Q: What surface does this antibody Fv cover on its target, a tetratricopeptide TPR_1 repeat-containing protein from Nostocales?

A: A mostly helical face, where hydrophobic side chains lie among polar and charged ones. Every structure and outcome here is a computed prediction, with no laboratory measurement behind it.

Q: The target sequence is: MHQLAGIYANKGEVDEAIALFNQSLEITERIGNVQGKAGTLHCLGYIYANKGEVNQAIALYNQSLEITQCIGDVRTQAMTLRRLGDLAEQQGEYTKAISYLQPALEILQRLQSPDAESVRASLDRVMGNS

The starting Fv is: VH: QVQLQESGPGLVKPSETLSLTCTVSGFSIKSYFVHWVRQAPGKGLEWLGVIVDDGSTYYNTPFTSRLTISVDTSKNQFSLKLSSVTAADTAVYYCARNDFGEGIHWGQGTLVTVSS VL: EIVLTQSPDFQSVTPKEKVTITCRASQSVYYSLHWYQQKPDQSPKLLIKHADELESGIPSRFSGSGSGTDFTLTINSLEAEDAATYYCQQSSGSPRTFGQGTKLEIK

The predicted pose of the binder on its target:
Amino acid sequence: MHQLAGIYANKGEVDEAIALFNQSLEITERIGNVQGKAGTLHCLGYIYANKGEVNQAIALYNQSLEITQCIGDVRTQAMTLRRLGDLAEQQGEYTKAISYLQPALEILQRLQSPDAESVRASLDRVMGNS
Amino acid sequence: QVQLQESGPGLVKPSETLSLTCTVSGFSIKSYFVHWVRQAPGKGLEWLGVIVDDGSTYYNTPFTSRLTISVDTSKNQFSLKLSSVTAADTAVYYCARNDFGEGIHWGQGTLVTVSS
Amino acid sequence: EIVLTQSPDFQSVTPKEKVTITCRASQSVYYSLHWYQQKPDQSPKLLIKHADELESGIPSRFSGSGSGTDFTLTINSLEAEDAATYYCQQSSGSPRTFGQGTKLEIK
């Protein structure tokens, strides 16, 4: 589901991606797939951020973050923190961006995730502009 | 409207098990997180634990050996059991549902007194 | 466990004043910090979520700010009905924790 929605977003069919993720959200809620729900909310947040709907994106990211912090899904948590940091940077809120990116980097480094390198680059960029 | 109501005995003897029920209306229990929080008389709020959509539970560290949170979706009920109680467990007990993006809905609370 | 320390513990306030309450976390909670109001014999009521998001139905005189370890709840023009105990709560870590509370009373 997430990869298919990502493919549609890359092809510029954003409304179809939103419909698929909302369908996924309904399914995860019906069957009790808590981790899948957090992942779906994260992906919806990303799509709305790319649409420029900043407040909706933040709301969806925060819903995902609240779940991942509760259930200990540190990988999704770190990626959501990264997205919130990137969005804060986009808004020119550099102190806020650092508050998200720093813990995201710490988690990704512990996981030995290749995503740590791109978060480090974002953090360095944001610190240079603050 | 989402509503939560705690119920159970108001008095429990030391060393016994405190048992409470939270009855929920206005939403499907399987869709949302339900927390238990308590407040000793004249004191602050203490988080006890949470049960999430898949039935998984997460407990506050001091309670991991004594606390059981469960759900009966056919009755729209959440349950809390706290074993081996002492006077320190005297408190108002709340259930609360996290409605992600729509706020948190608290029950009215029920006082449980642990006394001989 | 993440300890939340509120200041002050108690404050006697006059209507129409601007009131600030602070919450300090023992480690960063990013923006996962929430504010509740509790009146005597009532359940807590959510005011501010995620540090600075006003909950639906809460008067605009309430606002939140801060991130990381230092947070503030502000009441810009206190009304008599705002006499209550206020709690911060973090959802960044397990377990969830509350501050010890700040009691506001009307002079």

How do we keep the residues apart?

A: Binder residues carry H: for the heavy chain or L: for the light, and target residues have no prefix. Numbering is sequential along each chain. Each mutant is built on, and compared with, the best design so far, called the reference.

Q: L:Tyr30 rests against the target's Leu81, Tyr100 and Pro103. Where does the L:p.Tyr30Ile mutant stand relative to the reference for binding?

A: Far ahead in the prediction, so it becomes the reference. Isoleucine keeps the same partners, and neighbouring L:Tyr31 gains contact with Ser99. A compact, branched hydrocarbon probably fits this largely hydrophobic patch better than a long phenol.

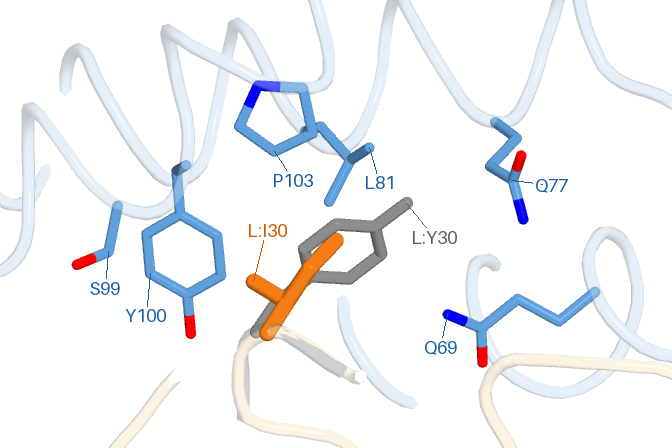
L:p.Tyr30Ile near Leu81, Tyr100 and Pro103, with the old side chain gray, the new one orange and target residues blue. Dashes in these pictures mark polar contacts in a single prediction; a bond that most other predictions lack is treated as absent in the text.

Q: H:Phe100 lies against Gln63, Glu66 and Ile67, while L:His50 touches Asn62 and hydrogen-bonds to Glu66. How does H:p.Phe100Ser with L:p.His50Gln look for binding?

A: Poor; predicted binding deteriorates sharply. No reliable pose emerges, so the new contacts are unknown. Losing the phenyl ring's packing or the histidine's hydrogen bond could be responsible, but their effects cannot be separated.

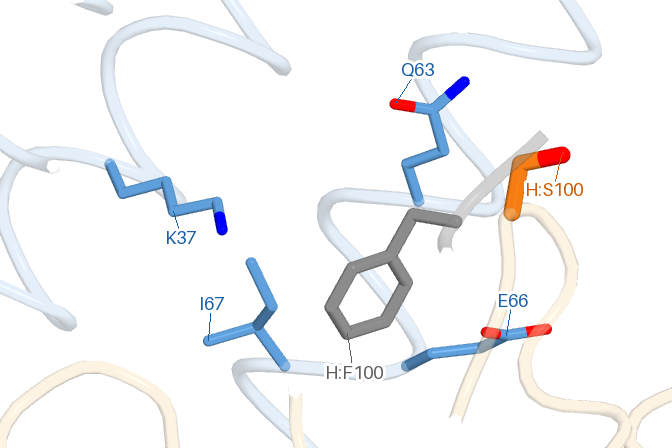
H:p.Phe100Ser near Gln63, Glu66 and Ile67, with the mutant laid onto the earlier design's pose.

Q: L:Tyr31 contacts Lys96, Ser99 and Tyr100, and L:Glu53 hydrogen-bonds to Asn62. Could L:p.Tyr31Asn with L:p.Glu53Ile give a tighter hold?

A: Yes, a tighter hold is predicted, and both replacements carry forward. L:Asn31 hydrogen-bonds to Asn62 and Tyr100 and lies against the latter, while L:Ile53 only grazes Ile58 and Asn62. Elsewhere, H:Asp53 gains contact with Val34, and L:Arg96 loses its hydrogen bond to the Glu66 backbone. The short amide may help by linking polar groups on the target, though the credit belongs to the pair.

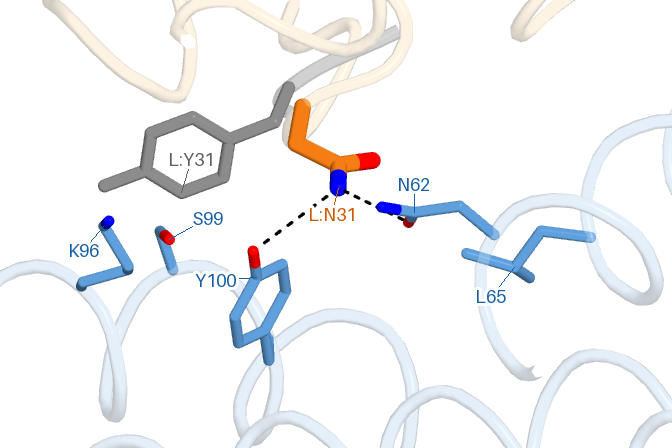
L:p.Tyr31Asn with the target's Asn62, Lys96, Ser99 and Tyr100.

Q: L:Ser91 just brushes Gln69. Does L:p.Ser91Tyr do anything to binding at all?

A: Yes, it greatly weakens predicted binding. The tyrosine presses against Glu66 and Gln69, and H:Glu102 gains a hydrogen bond to Gln63, but L:His50 loses both its packing and its hydrogen bond with Glu66. The bulky ring seems to intrude on an existing polar arrangement.

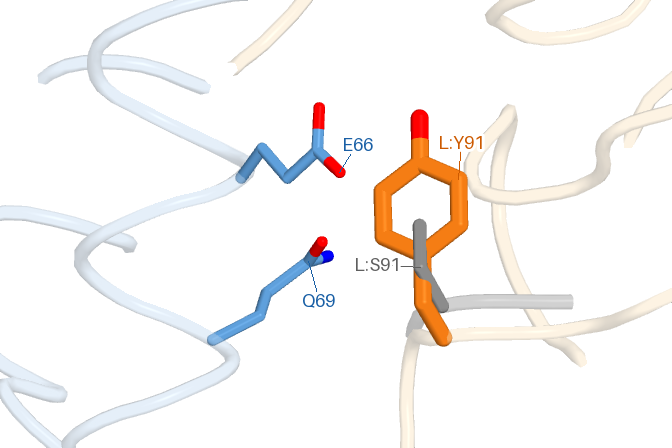
L:p.Ser91Tyr beside the target's Glu66 and Gln69.

Q: H:Val52 makes only faint contact with Cys70. Does H:p.Val52Leu confer improved recognition of the target?

A: No; predicted recognition is essentially unaffected, and valine stays. Leucine sits more fully against Cys70, while L:His50 loses its hydrogen bond to Glu66. The gain and the loss may offset each other.

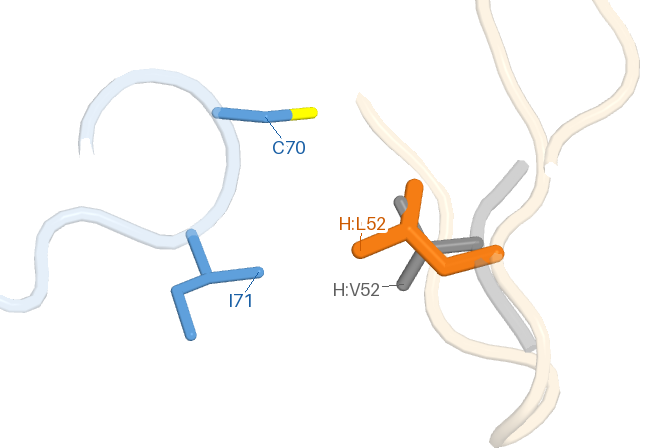
H:p.Val52Leu beside the target's Cys70 and Ile71.

Q: L:Ile53 grazes Ile58 and Asn62. Where does L:p.Ile53Val stand relative to the reference?

A: About level in predicted binding, so isoleucine remains. The shorter valine has no lasting contact with the target, which suggests that those glancing contacts contribute little.

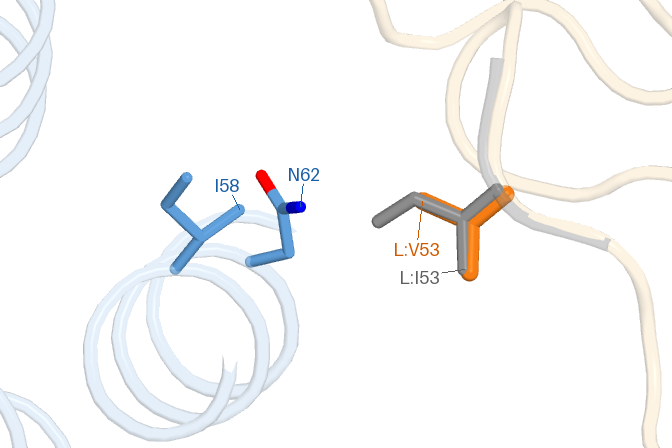
L:p.Ile53Val with the target's Ile58 and Asn62.

Q: L:Ser92 lightly touches Gln69. How does L:p.Ser92Leu look for binding?

A: Poor; computed binding deteriorates a great deal. Leucine packs against Gln69, and the contacts alone do not explain the drop. One possibility is that a bulky hydrocarbon shields the glutamine's amide from water without offering it a hydrogen bond.

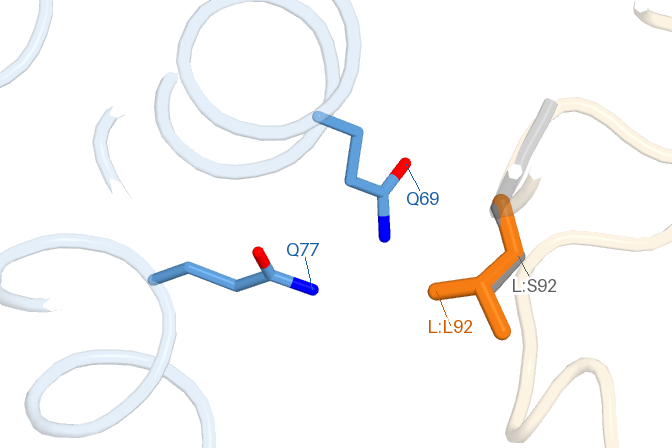
L:p.Ser92Leu near the target's Gln69 and Gln77.

Q: L:Ser32 hydrogen-bonds to Gln69. Could L:p.Ser32Phe give the binder a tighter hold?

A: No, the modelled hold is much looser. The pose shifts, and phenylalanine meets Leu81 and Pro103 in place of the bond to Gln69. L:Asn31 also loses its hydrogen bond to Tyr100, and L:Arg96 its contact with Cys70. The ring probably cannot fit where serine sits, so its new hydrophobic contacts come at the expense of the wider interface.

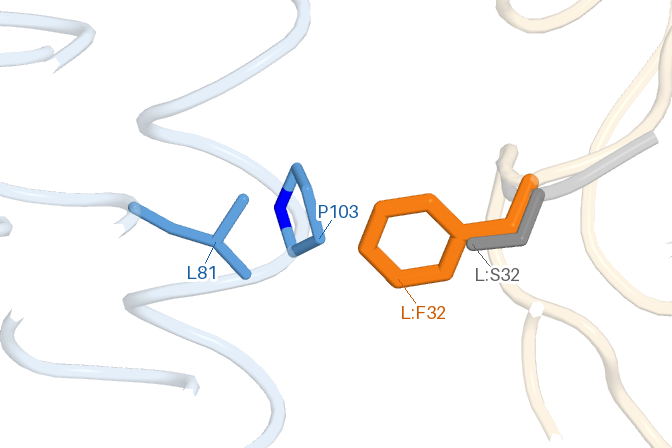
L:p.Ser32Phe near Leu81 and Pro103, with the old binder laid onto the new pose.

Q: H:Gly101, in CDR-H3, scarcely reaches Gln63. Does H:p.Gly101Pro do anything to binding?

A: Yes, it weakens it severely in the prediction. Proline touches Gln63 just as faintly, so the contacts offer no explanation. Glycine allows backbone angles that proline forbids, and the loop may need them to position the adjacent H:Phe100.

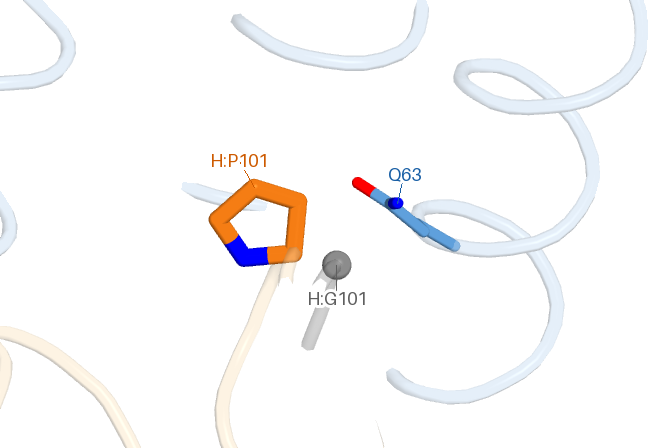
H:p.Gly101Pro beside the target's Gln63.

Q: H:Phe33, in CDR-H1, nestles against Val34, Ile67 and Cys70. Does H:p.Phe33Ile improve recognition?

A: No, predicted recognition worsens. Isoleucine manages only a light touch on Ile67, although H:Val50 now packs against Cys70. The broad ring apparently spans this hydrophobic patch in a way the smaller side chain cannot.

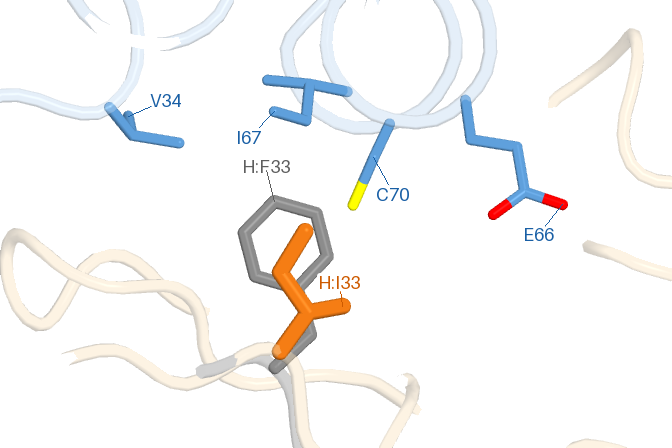
H:p.Phe33Ile with the target's Val34, Ile67 and Cys70.

Q: Back at L:Ser91, with its faint contact to Gln69, where does L:p.Ser91Gly stand against the reference?

A: Roughly level in computed binding, and serine is kept. Glycine brushes Gln69 too. Taken with the tyrosine mutant, this suggests that smallness matters here and the hydroxyl is dispensable.

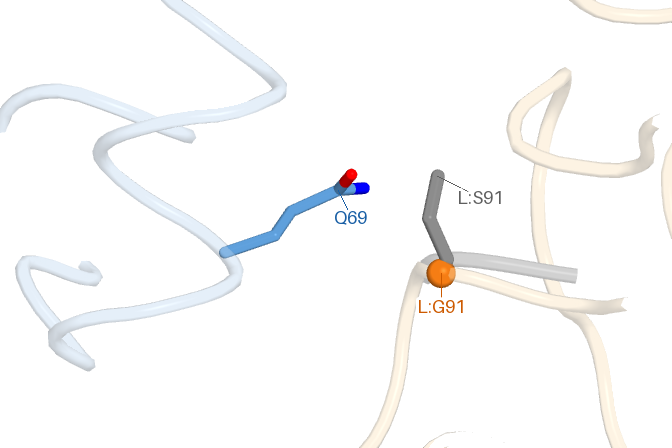
L:p.Ser91Gly beside the target's Gln69.

Q: H:Val52 still only skims Cys70. How does H:p.Val52Met look for binding?

A: Poor; predicted binding falls steeply. Methionine lies against Cys70, but so does the tolerated leucine, so that contact does not explain the difference. Its longer, more flexible chain may be harder to accommodate.

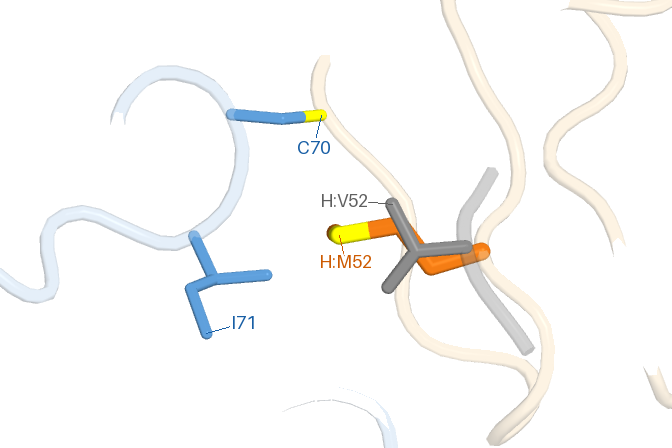
H:p.Val52Met near the target's Cys70 and Ile71.

Q: H:Lys30 has a glancing contact with Glu29. Could H:p.Lys30Arg tighten the hold?

A: No, the predicted hold stays similar, and lysine remains. Arginine rests against Glu29, but no salt bridge appears. Both side chains are positive, and a little extra packing here seems to count for little.

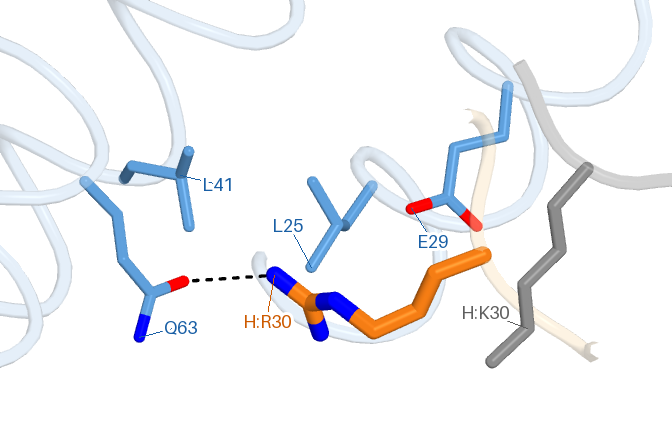
H:p.Lys30Arg with the target's Leu25, Glu29 and Leu41.

Q: Given the hydrogen bond from L:Ser32 to Gln69, does L:p.Ser32Thr do anything to binding at all?

A: Yes, it weakens modelled binding greatly. Threonine keeps that bond and adds packing against Leu65 and Gln69, while L:His34 gains a hydrogen bond to Glu66. Those contacts do not account for the loss. Since phenylalanine also fares badly, the site may be too tight for even an extra methyl group.

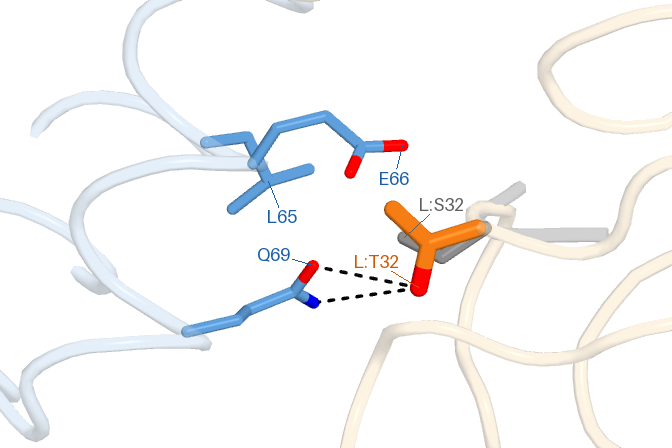
L:p.Ser32Thr among the target's Leu65, Glu66 and Gln69.

Q: In CDR-H2, H:Val52 skims Cys70 and H:Asp54 leans on Val34. Does H:p.Val52Ile with H:p.Asp54Gly confer improved recognition?

A: No; recognition is predicted to be about the same, and neither is kept. H:Ile52 reaches Val34, H:Gly54 grazes Gly32, and H:Phe33 loses its contact with Val34. Packing around Val34 seems to be redistributed without a net gain.

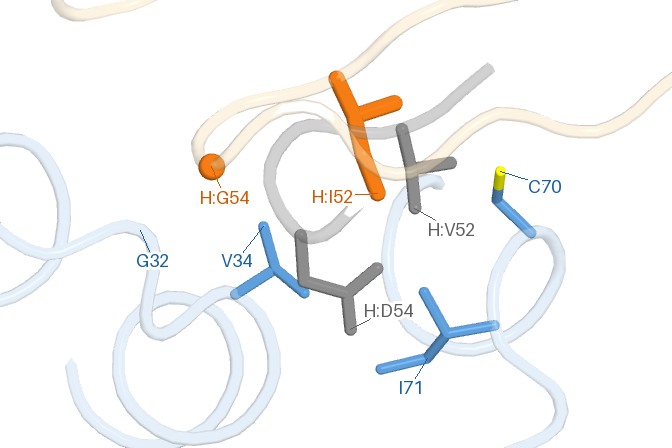
H:p.Val52Ile and H:p.Asp54Gly with the target's Gly32, Val34, Cys70 and Ile71.

Q: H:Val50 just reaches Cys70, and H:Asp53 sits against Gly32 and Val34. Where does the mutant with H:p.Val50Ala and H:p.Asp53Asn stand?

A: Far behind the reference in predicted binding. H:Ala50 has no stable target contact, and H:Asn53 leaves Val34 but stays against Gly32, hydrogen-bonding to its backbone. H:Glu102 gains a hydrogen bond to Gln63, while L:His50 loses its bond to Glu66. The lost contacts may outweigh the new ones, but neither replacement can be blamed alone.

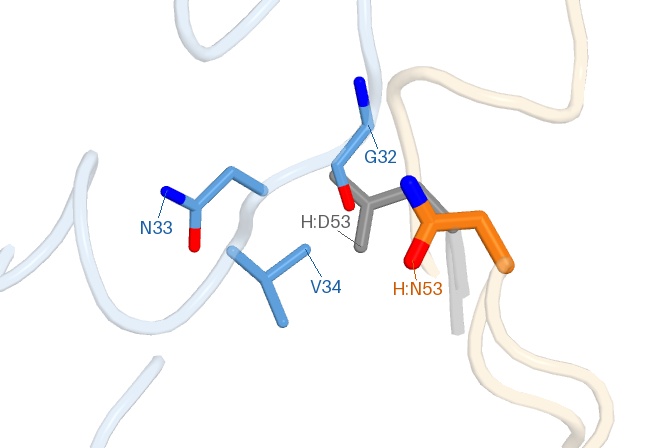
H:p.Asp53Asn beside the target's Gly32, Asn33 and Val34.

Q: H:Ile29, in CDR-H1, has no persistent contact with the target. How does H:p.Ile29Phe look for binding?

A: Promising: predicted binding improves, and this mutant becomes the reference. Phenylalanine makes no persistent contact either, so the effect is presumably indirect. It might pack within the heavy domain and steady the loop carrying H:Ser31 and H:Phe33.

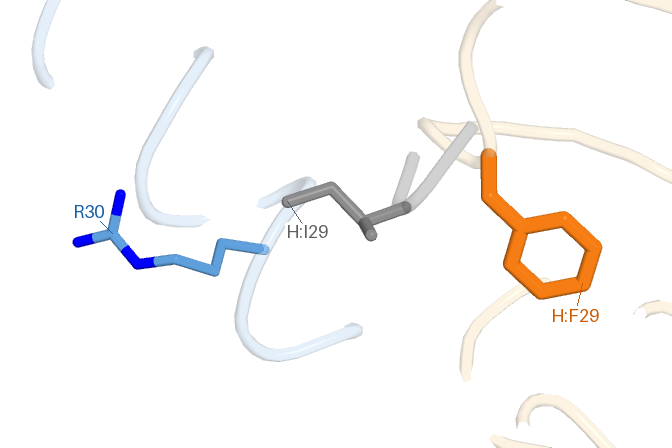
H:p.Ile29Phe with the target's Arg30.

Q: Which design ranks best overall?

A: The one combining L:p.Tyr30Ile, L:p.Tyr31Asn, L:p.Glu53Ile and H:p.Ile29Phe. Its predicted binding is far better than the start's, and its interface is modelled with confidence. Its sequence is: VH: QVQLQESGPGLVKPSETLSLTCTVSGFSFKSYFVHWVRQAPGKGLEWLGVIVDDGSTYYNTPFTSRLTISVDTSKNQFSLKLSSVTAADTAVYYCARNDFGEGIHWGQGTLVTVSS VL: EIVLTQSPDFQSVTPKEKVTITCRASQSVINSLHWYQQKPDQSPKLLIKHADILESGIPSRFSGSGSGTDFTLTINSLEAEDAATYYCQQSSGSPRTFGQGTKLEIK

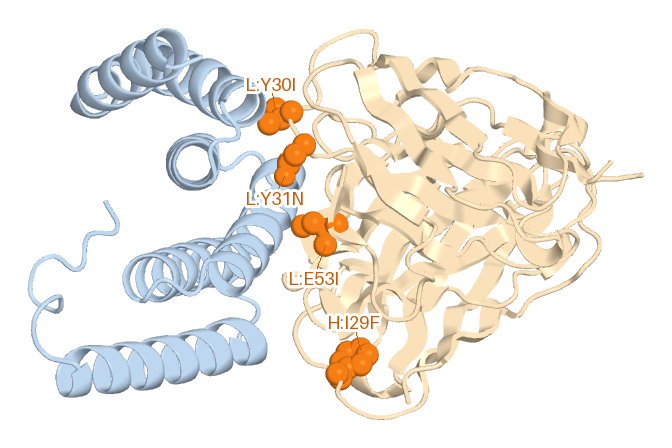
The whole final complex, with the target pale blue, the binder pale orange and side chains that differ from the start as orange spheres.

Q: What does this target want from a binder?

A: The predictions favor well-fitted hydrophobic side chains on either side of a polar centre. The compact L:Ile30 suits Leu81, Tyr100 and Pro103. Aromatic rings cover the other side, with H:Phe33 on Val34, Ile67 and Cys70, H:Tyr58 on Cys70 and Ile71, and H:Phe100 on Gln63, Glu66 and Ile67. Away from the target, phenylalanine is preferred to isoleucine at H:29.

For the polar residues, the favored design supplies hydrogen bonds from L:Asn31 to Asn62 and Tyr100, from L:Ser32 to Gln69, and from L:His50 and H:Asn98 to Glu66, plus a salt bridge from L:Asp52 to Lys96. Of these positions, only L:32 is varied alone.

Q: And what should a binder avoid?

A: Above all, the predictions disfavor added bulk near Gln69, at L:32, L:91 and L:92, even when it brings new contacts. They also disfavor proline at H:101, methionine at H:52, isoleucine at H:33, and the paired replacements of H:Phe100 and L:His50 or of H:Val50 and H:Asp53. Conservative replacements at H:30 and L:53 make little predicted difference, so the priority is to cover the hydrophobic patches while keeping the side chains around Gln69 small.